# Fitting a nanobody to an amoeba's calmodulin

A phenylalanine, surrounded by methionines, leucines and valines, marks an oily patch on calmodulin from Entamoeba histolytica. That patch and the glutamates around it are where our nanobody is modelled to sit. Every structure here, and every verdict on binding, comes from computer prediction rather than experiment.

Target sequence: MTEEELRQVFDIFAFEGTDYITTVSLKRVMTTLGEKLTNEEINAMIKEADTDKDGKISFEEFKRVVTSE

Starting nanobody: EVQLVESGGGLVQTGGSLRLSCTASGSIIGYNPLGWYRQVPGTQYELVAGIPFIRFKKYEDSVKGRFTISRDNAKNTLYLQMNSLKPEDTGMYYCAGTDVLTGKSSWGQGTQVTVSS

Numbering is sequential along each chain. The nanobody's binding loops are CDR1 (around position 30), CDR2 (the 50s) and CDR3 (around 100). Each mutant makes its swaps in the working design, meaning the best nanobody so far.

## 1. Positions 27, 31 and 56

The first mutant swaps serine 27 to asparagine, tyrosine 31 to tryptophan and phenylalanine 56 to leucine. Ser27 grazes target Glu5, Tyr31 rests on target Met1, Val9 and Val66, and Phe56 lies along the target helix from Glu41 to Glu48.

Predicted binding is reduced. The mutant has no reliable placement, so the cause stays open.

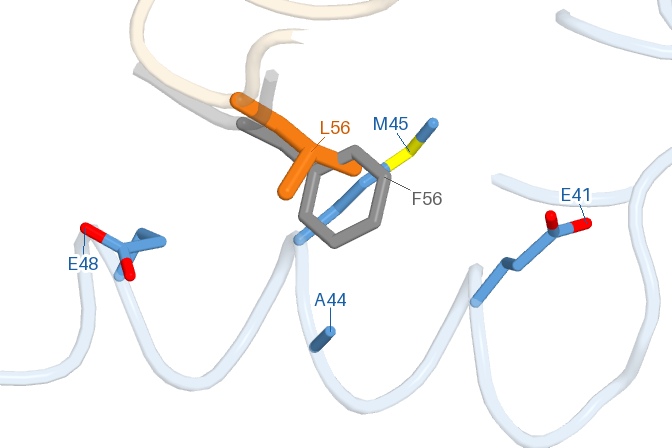
Phenylalanine 56 (old side chain, gray) to leucine (new, orange), with target Glu41, Ala44, Met45 and Glu48 in blue. These views use one predicted model apiece and draw its polar contacts as dashes; the discussion ignores those that don't recur across predictions.

## 2. Positions 54 and 56

Next come isoleucine 54 to arginine and phenylalanine 56 to glutamate. Ile54 sits against target Phe62 and Val65, while Phe56 covers the helix.

The modelled interaction gets far weaker, and no trustworthy complex emerges. Charges probably suit these greasy contacts poorly.

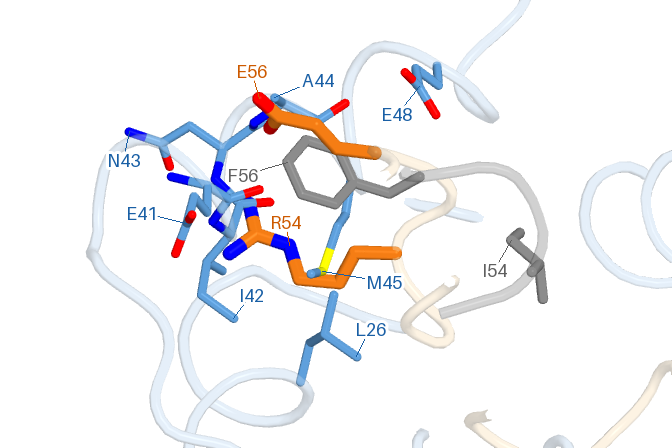
Isoleucine 54 to arginine and phenylalanine 56 to glutamate, overlaid on the earlier pose near target Glu41, Met45 and Glu48.

## 3. Positions 30, 31 and 101

The swaps are glycine 30 to alanine, tyrosine 31 to phenylalanine and leucine 101 to tyrosine. Gly30 skims target Val66, one of Tyr31's partners, and Leu101 touches target Gln8 and Val9.

Predicted binding is essentially unchanged, and the starting design stays. Tyr101 hydrogen-bonds to target Gln8 while Phe31 finds no steady partner, so gains may offset losses.

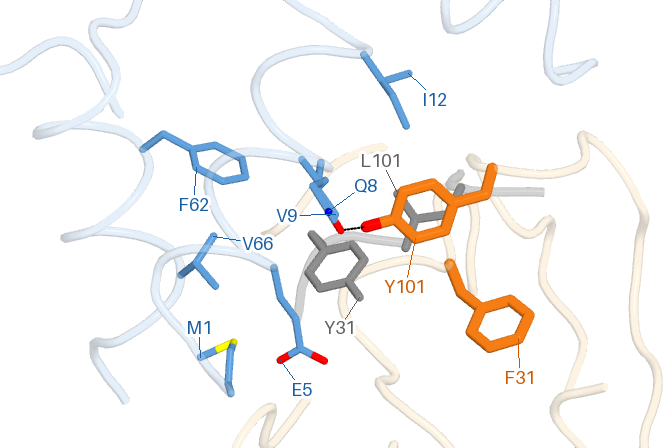
Leucine 101 to tyrosine and tyrosine 31 to phenylalanine, with target Gln8, Val9, Ile12 and Val66.

## 4. Positions 30, 33 and 53

This mutant takes glycine 30 to phenylalanine, proline 33 to arginine and phenylalanine 53 to proline. Gly30 is near target Val66, and Pro33 meets target Leu33 and Glu35. Phe53 nestles in the target's oily patch, against Phe13, Leu26, Met30, Met45, Ile57 and Phe62.

The set is computed to be highly unfavorable, with no dependable pose. Emptying the patch is a plausible cause, though the other swaps may contribute.

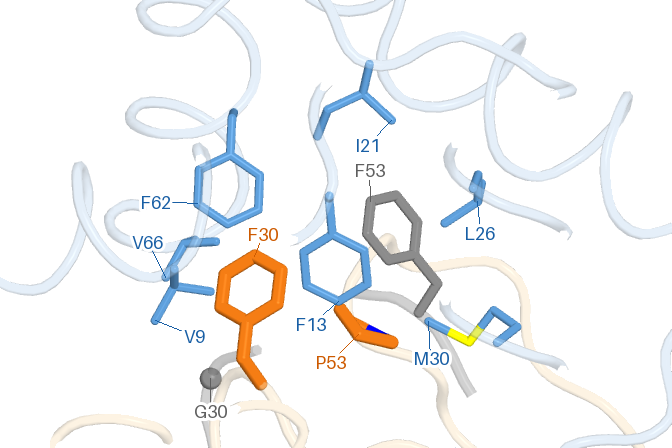
Phenylalanine 53 to proline and glycine 30 to phenylalanine, overlaid on the earlier pose near target Phe13, Met30 and Val66.

## 5. Positions 33 and 52

Proline 33 to glutamine is paired with proline 52 to arginine. Pro33 touches target Leu33 and Glu35, and Pro52 touches target Leu37 and Met45.

The modelled interaction holds about level, and neither swap is kept. Gln33 hydrogen-bonds to target Glu35 and Arg52 forms a salt bridge with it, but such bonds may only repay the cost of displacing water.

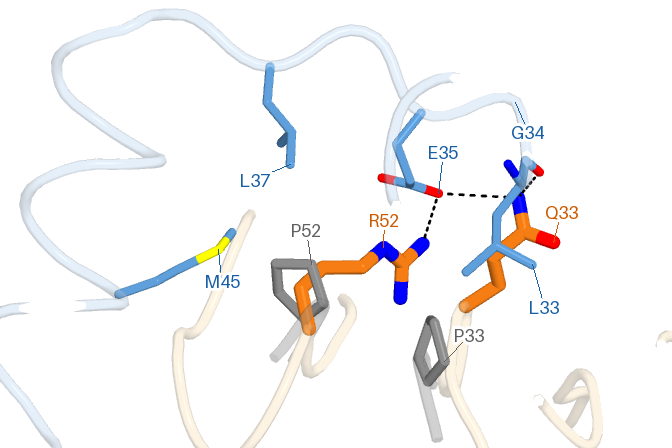
Proline 52 to arginine and proline 33 to glutamine, with target Leu33, Glu35, Leu37 and Met45.

## 6. Positions 54 and 56

Here the swaps are isoleucine 54 to leucine, against target Phe62 and Val65, and phenylalanine 56 to tyrosine, on the target helix around Met45.

Predicted binding is improved, and this becomes the working design. Both residues keep much the same partners, including the backbone hydrogen bond from position 56 to target Glu48. The contacts don't explain the gain, though a subtly better fit might.

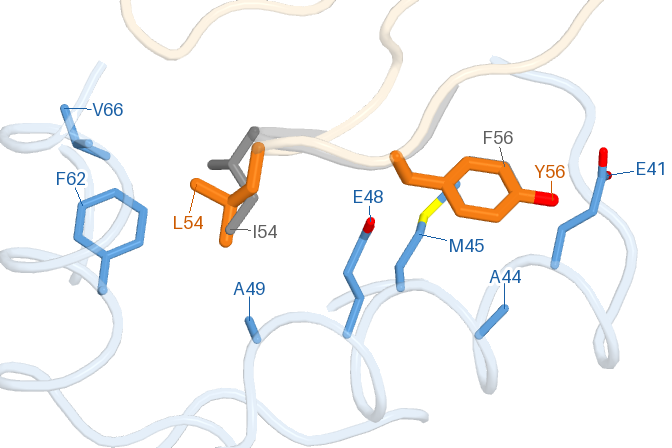
Phenylalanine 56 to tyrosine and isoleucine 54 to leucine, with target Glu41, Met45, Glu48 and Phe62.

## 7. Positions 31 and 33

Tyrosine 31 to glutamine comes with proline 33 to arginine. Tyr31 lies on target Met1, Val9 and Val66, and Pro33 on target Leu33 and Glu35.

The modelled interaction gets weaker. Arg33 gains a salt bridge to target Glu35, but Gln31 makes no lasting contact, perhaps being too polar for its surroundings.

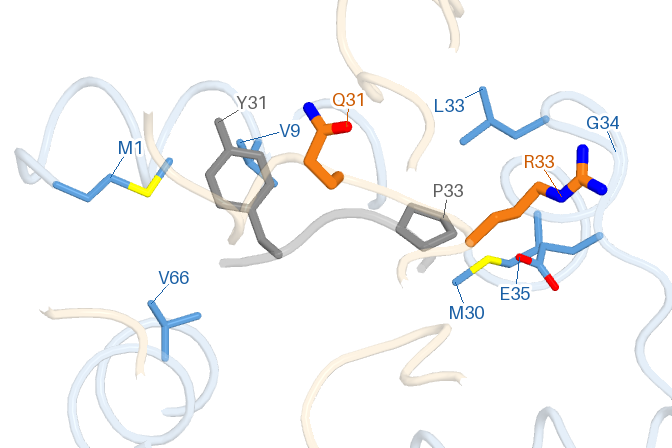
Proline 33 to arginine and tyrosine 31 to glutamine, with target Met1, Val9, Glu35 and Val66.

## 8. Positions 55, 56 and 103

This mutant swaps arginine 55 to alanine, tyrosine 56 to phenylalanine and glycine 103 to leucine. On the target, Arg55 leans on Val65, hydrogen-bonds to Ser68 and forms a salt bridge with Glu69. Tyr56 lines the helix, and Gly103 brushes target Leu33.

The combination is computed to be unfavorable. Ala55 loses the polar bonds, Phe56 lacks the backbone bond to target Glu48, and Leu103 adds little. Either loss could matter.

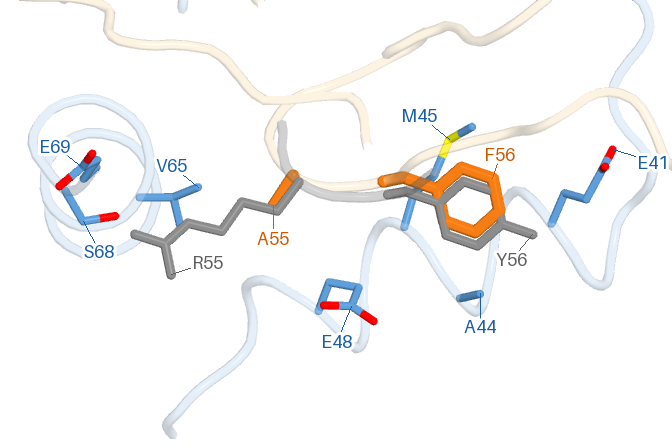
Tyrosine 56 to phenylalanine and arginine 55 to alanine, with target Glu48, Val65, Ser68 and Glu69.

## 9. Positions 31 and 55

The swaps are tyrosine 31 to phenylalanine, at target Met1, Val9 and Val66, and arginine 55 to aspartate, at target Val65, Ser68 and Glu69.

Predicted binding is reduced. Phe31 loses its hold, and Asp55 only grazes the target, whose nearby glutamates probably repel it.

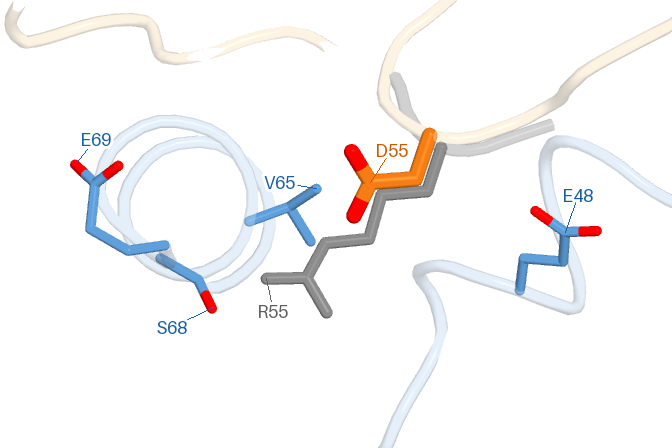
Arginine 55 to aspartate, with target Glu48, Val65, Ser68 and Glu69.

## 10. Positions 28 and 31

Isoleucine 28 to leucine accompanies tyrosine 31 to valine. Ile28 has no regular partner, while Tyr31 covers target Met1, Val9 and Val66.

The modelled interaction gets stronger, and both swaps join the working design. Val31 keeps the tyrosine's partners, and Leu28 makes no steady contact. A compact hydrophobic residue may fit position 31 more easily, although Leu28 could help by shaping the loop.

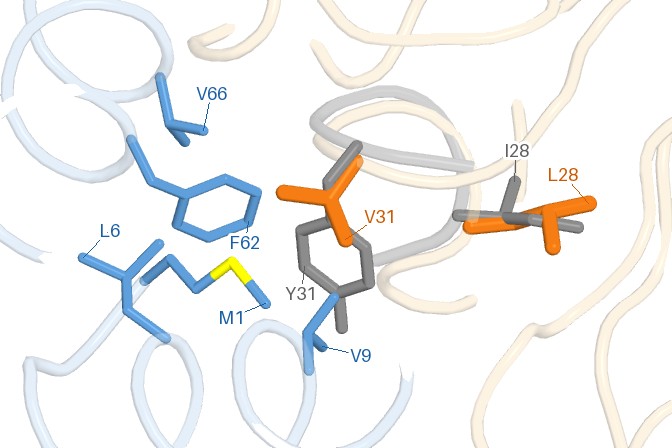
Tyrosine 31 to valine and isoleucine 28 to leucine, with target Met1, Val9 and Val66.

## 11. Positions 30 and 105

Now come glycine 30 to arginine and serine 105 to threonine. Neither old residue consistently touches the target.

Predicted binding is about unchanged, so the working design stands. Arg30 reaches target Val66 and Thr105 brushes target Leu33, apparently too little to matter.

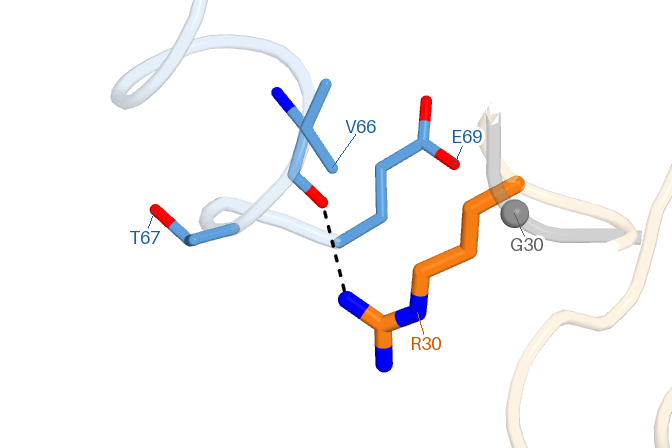
Glycine 30 to arginine, with target Val66, Thr67 and Glu69.

## 12. Positions 31 and 55

This mutant takes valine 31 to phenylalanine and arginine 55 to glycine. Val31 sits on target Met1, Val9 and Val66, and Arg55 bonds to target Ser68 and Glu69.

The pair is computed to be unfavorable. Phe31 again fails to settle, Gly55 has no side chain to bond with, and Tyr56 loses its backbone bond to target Glu48. Both loops probably suffer.

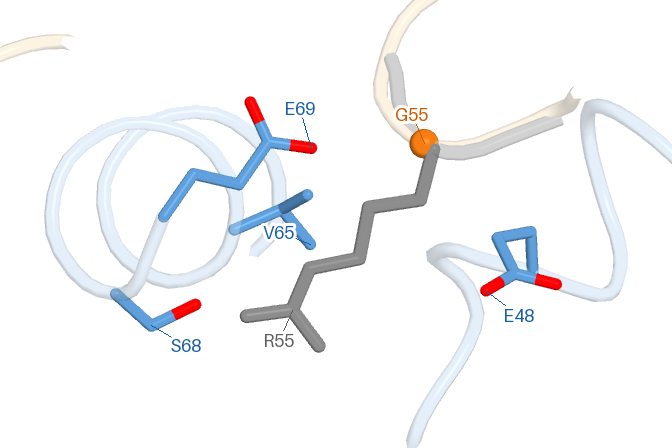
Arginine 55 to glycine, with target Glu48, Val65, Ser68 and Glu69.

## 13. Positions 53 and 58

Phenylalanine 53 to leucine is combined with lysine 58 to isoleucine. Phe53 fills the oily patch, and Lys58 forms a salt bridge with target Glu41.

Predicted binding is sharply reduced. Leu53 keeps target Phe13 and Met45 but misses Leu26, Met30 and Ile57, and the salt bridge is gone. An underfilled pocket and the lost charge may share the blame.

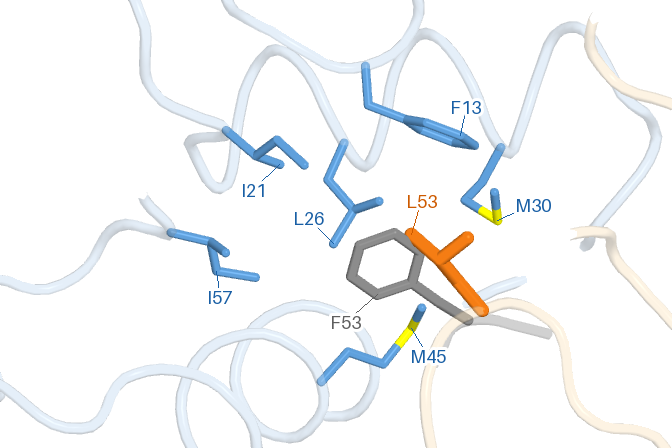
Phenylalanine 53 to leucine, with target Phe13, Leu26, Met30, Met45 and Ile57.

## 14. Positions 33 and 55

The swaps are proline 33 to tyrosine, beside target Leu33 and Glu35, and arginine 55 to tyrosine, beside target Val65, Ser68 and Glu69.

The modelled interaction gets much weaker. Both tyrosines find contacts, including a hydrogen bond from Tyr55 to the backbone of target Glu48. Yet arginine's polar bonds vanish and Val31 loses its partners, suggesting that the added bulk displaces CDR1.

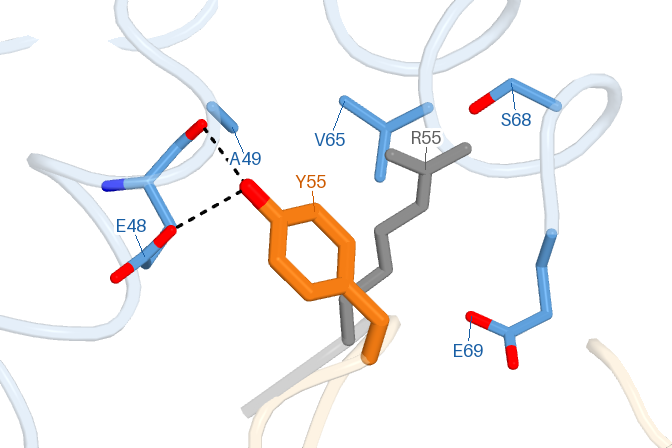
Arginine 55 to tyrosine, with target Glu48, Val65, Ser68 and Glu69.

## 15. Positions 56 and 98

Tyrosine 56 to glutamate comes with threonine 98 to serine. Tyr56 spans target Glu41, Ala44, Met45 and Glu48, and Thr98 touches target Leu33.

This is computed to be strongly unfavorable, and the nanobody cannot be placed reliably. As in mutant 2, a likely culprit is an acid set between two target glutamates, though neither mutant tests it alone.

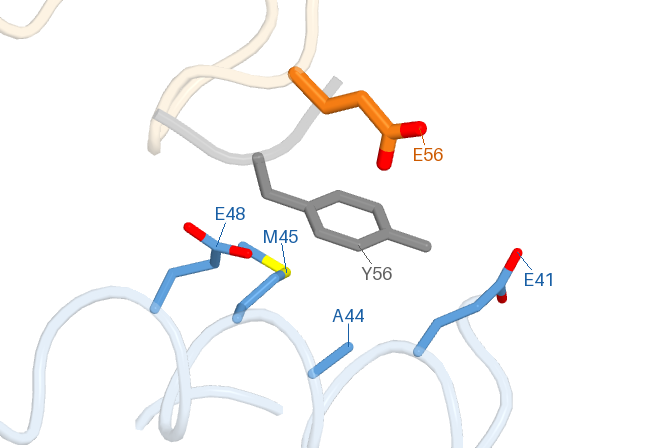
Tyrosine 56 to glutamate, with target Glu41, Ala44, Met45 and Glu48.

## 16. Positions 29, 30 and 105

This mutant swaps isoleucine 29 to phenylalanine, glycine 30 to arginine and serine 105 to threonine. None of the old residues has a steady target contact.

Predicted binding is improved, and all three enter the working design. Arg30 rests on target Val66 and hydrogen-bonds to its backbone, Ser27 bonds to target Glu5, and Leu28 meets target Met1. Only Phe29 separates this from mutant 11, so it makes the difference in this setting. Lacking a steady target contact itself, it may act by shaping CDR1.

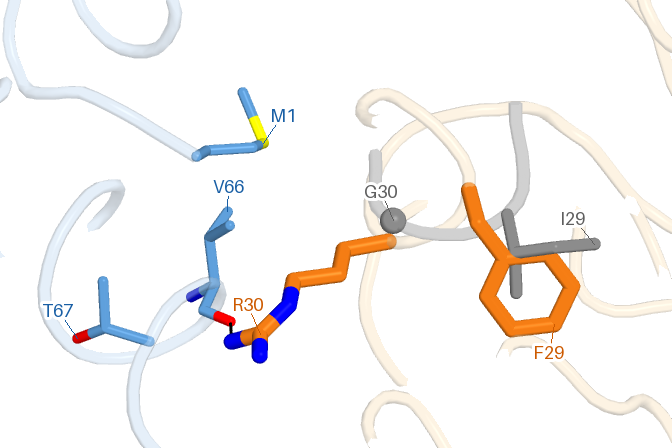
Glycine 30 to arginine and isoleucine 29 to phenylalanine, with target Met1, Val66 and Thr67.

## 17. Positions 33 and 55

Proline 33 to tyrosine is paired with arginine 55 to proline. Pro33 touches target Glu35, and Arg55 touches target Val65 and Ser68.

The modelled interaction gets far weaker. Tyr33 reaches target Leu37 and Pro55 meets target Glu48 and Ala49, but the bond to target Ser68 goes, as does Arg30's grip on target Val66. Both loops may have shifted.

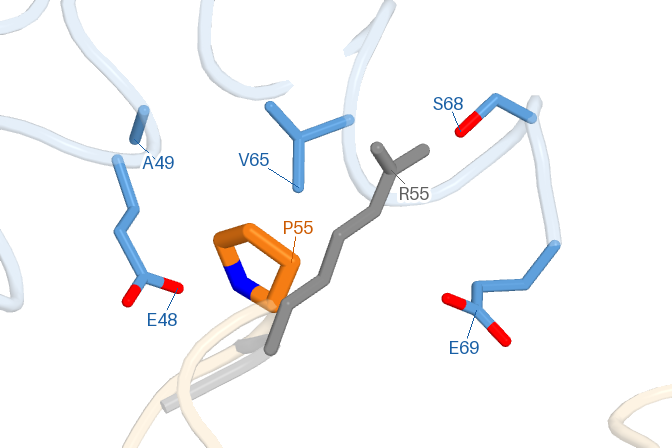
Arginine 55 to proline, with target Glu48, Ala49, Val65 and Ser68.

## What this target wants

The best design is mutant 16, which also carries the swaps of mutants 6 and 10. Its predicted binding is greatly improved over the start, and its interface is modelled with confidence.

Final nanobody: EVQLVESGGGLVQTGGSLRLSCTASGSLFRVNPLGWYRQVPGTQYELVAGIPFLRYKKYEDSVKGRFTISRDNAKNTLYLQMNSLKPEDTGMYYCAGTDVLTGKTSWGQGTQVTVSS

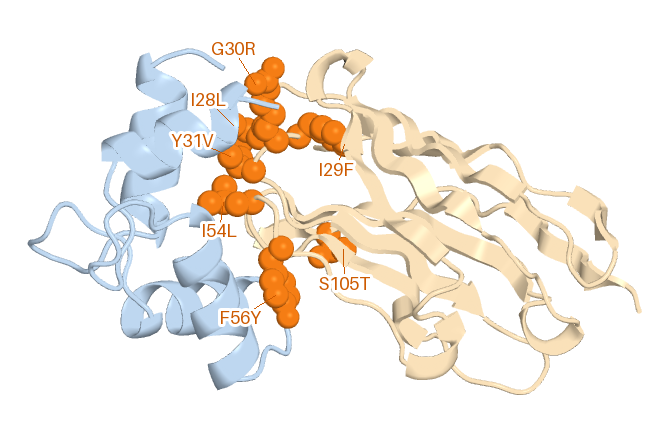
The final complex, with the target pale blue, the nanobody pale orange and side chains that differ from the start as orange spheres.

The predictions favor a hydrophobic core supplied by CDR2: a large aromatic at 53 in the pocket around target Phe13, leucine at 54 against target Phe62 and Val65, and tyrosine at 56 along the helix. At the acidic rim they favor positive residues, with Arg55 near target Ser68 and Glu69, and Lys58 paired with target Glu41.

In CDR1, the models prefer a compact valine at 31 against target Met1, Val9 and Val66, accompanied by Leu28, Phe29 and Arg30. No mutant replacing Pro33 comes out ahead. CDR3 completes the interface with packing from Thr98, Val100 and Leu101.

The predictions argue against shrinking residue 53, charging 54, replacing Arg55 or putting an acid at 56. Phenylalanine and glutamine at 31 make no steady contact, and mutants with a new salt bridge to target Glu35 show no net gain. Because the swaps come in groups, most of these preferences are inferences from recurring patterns.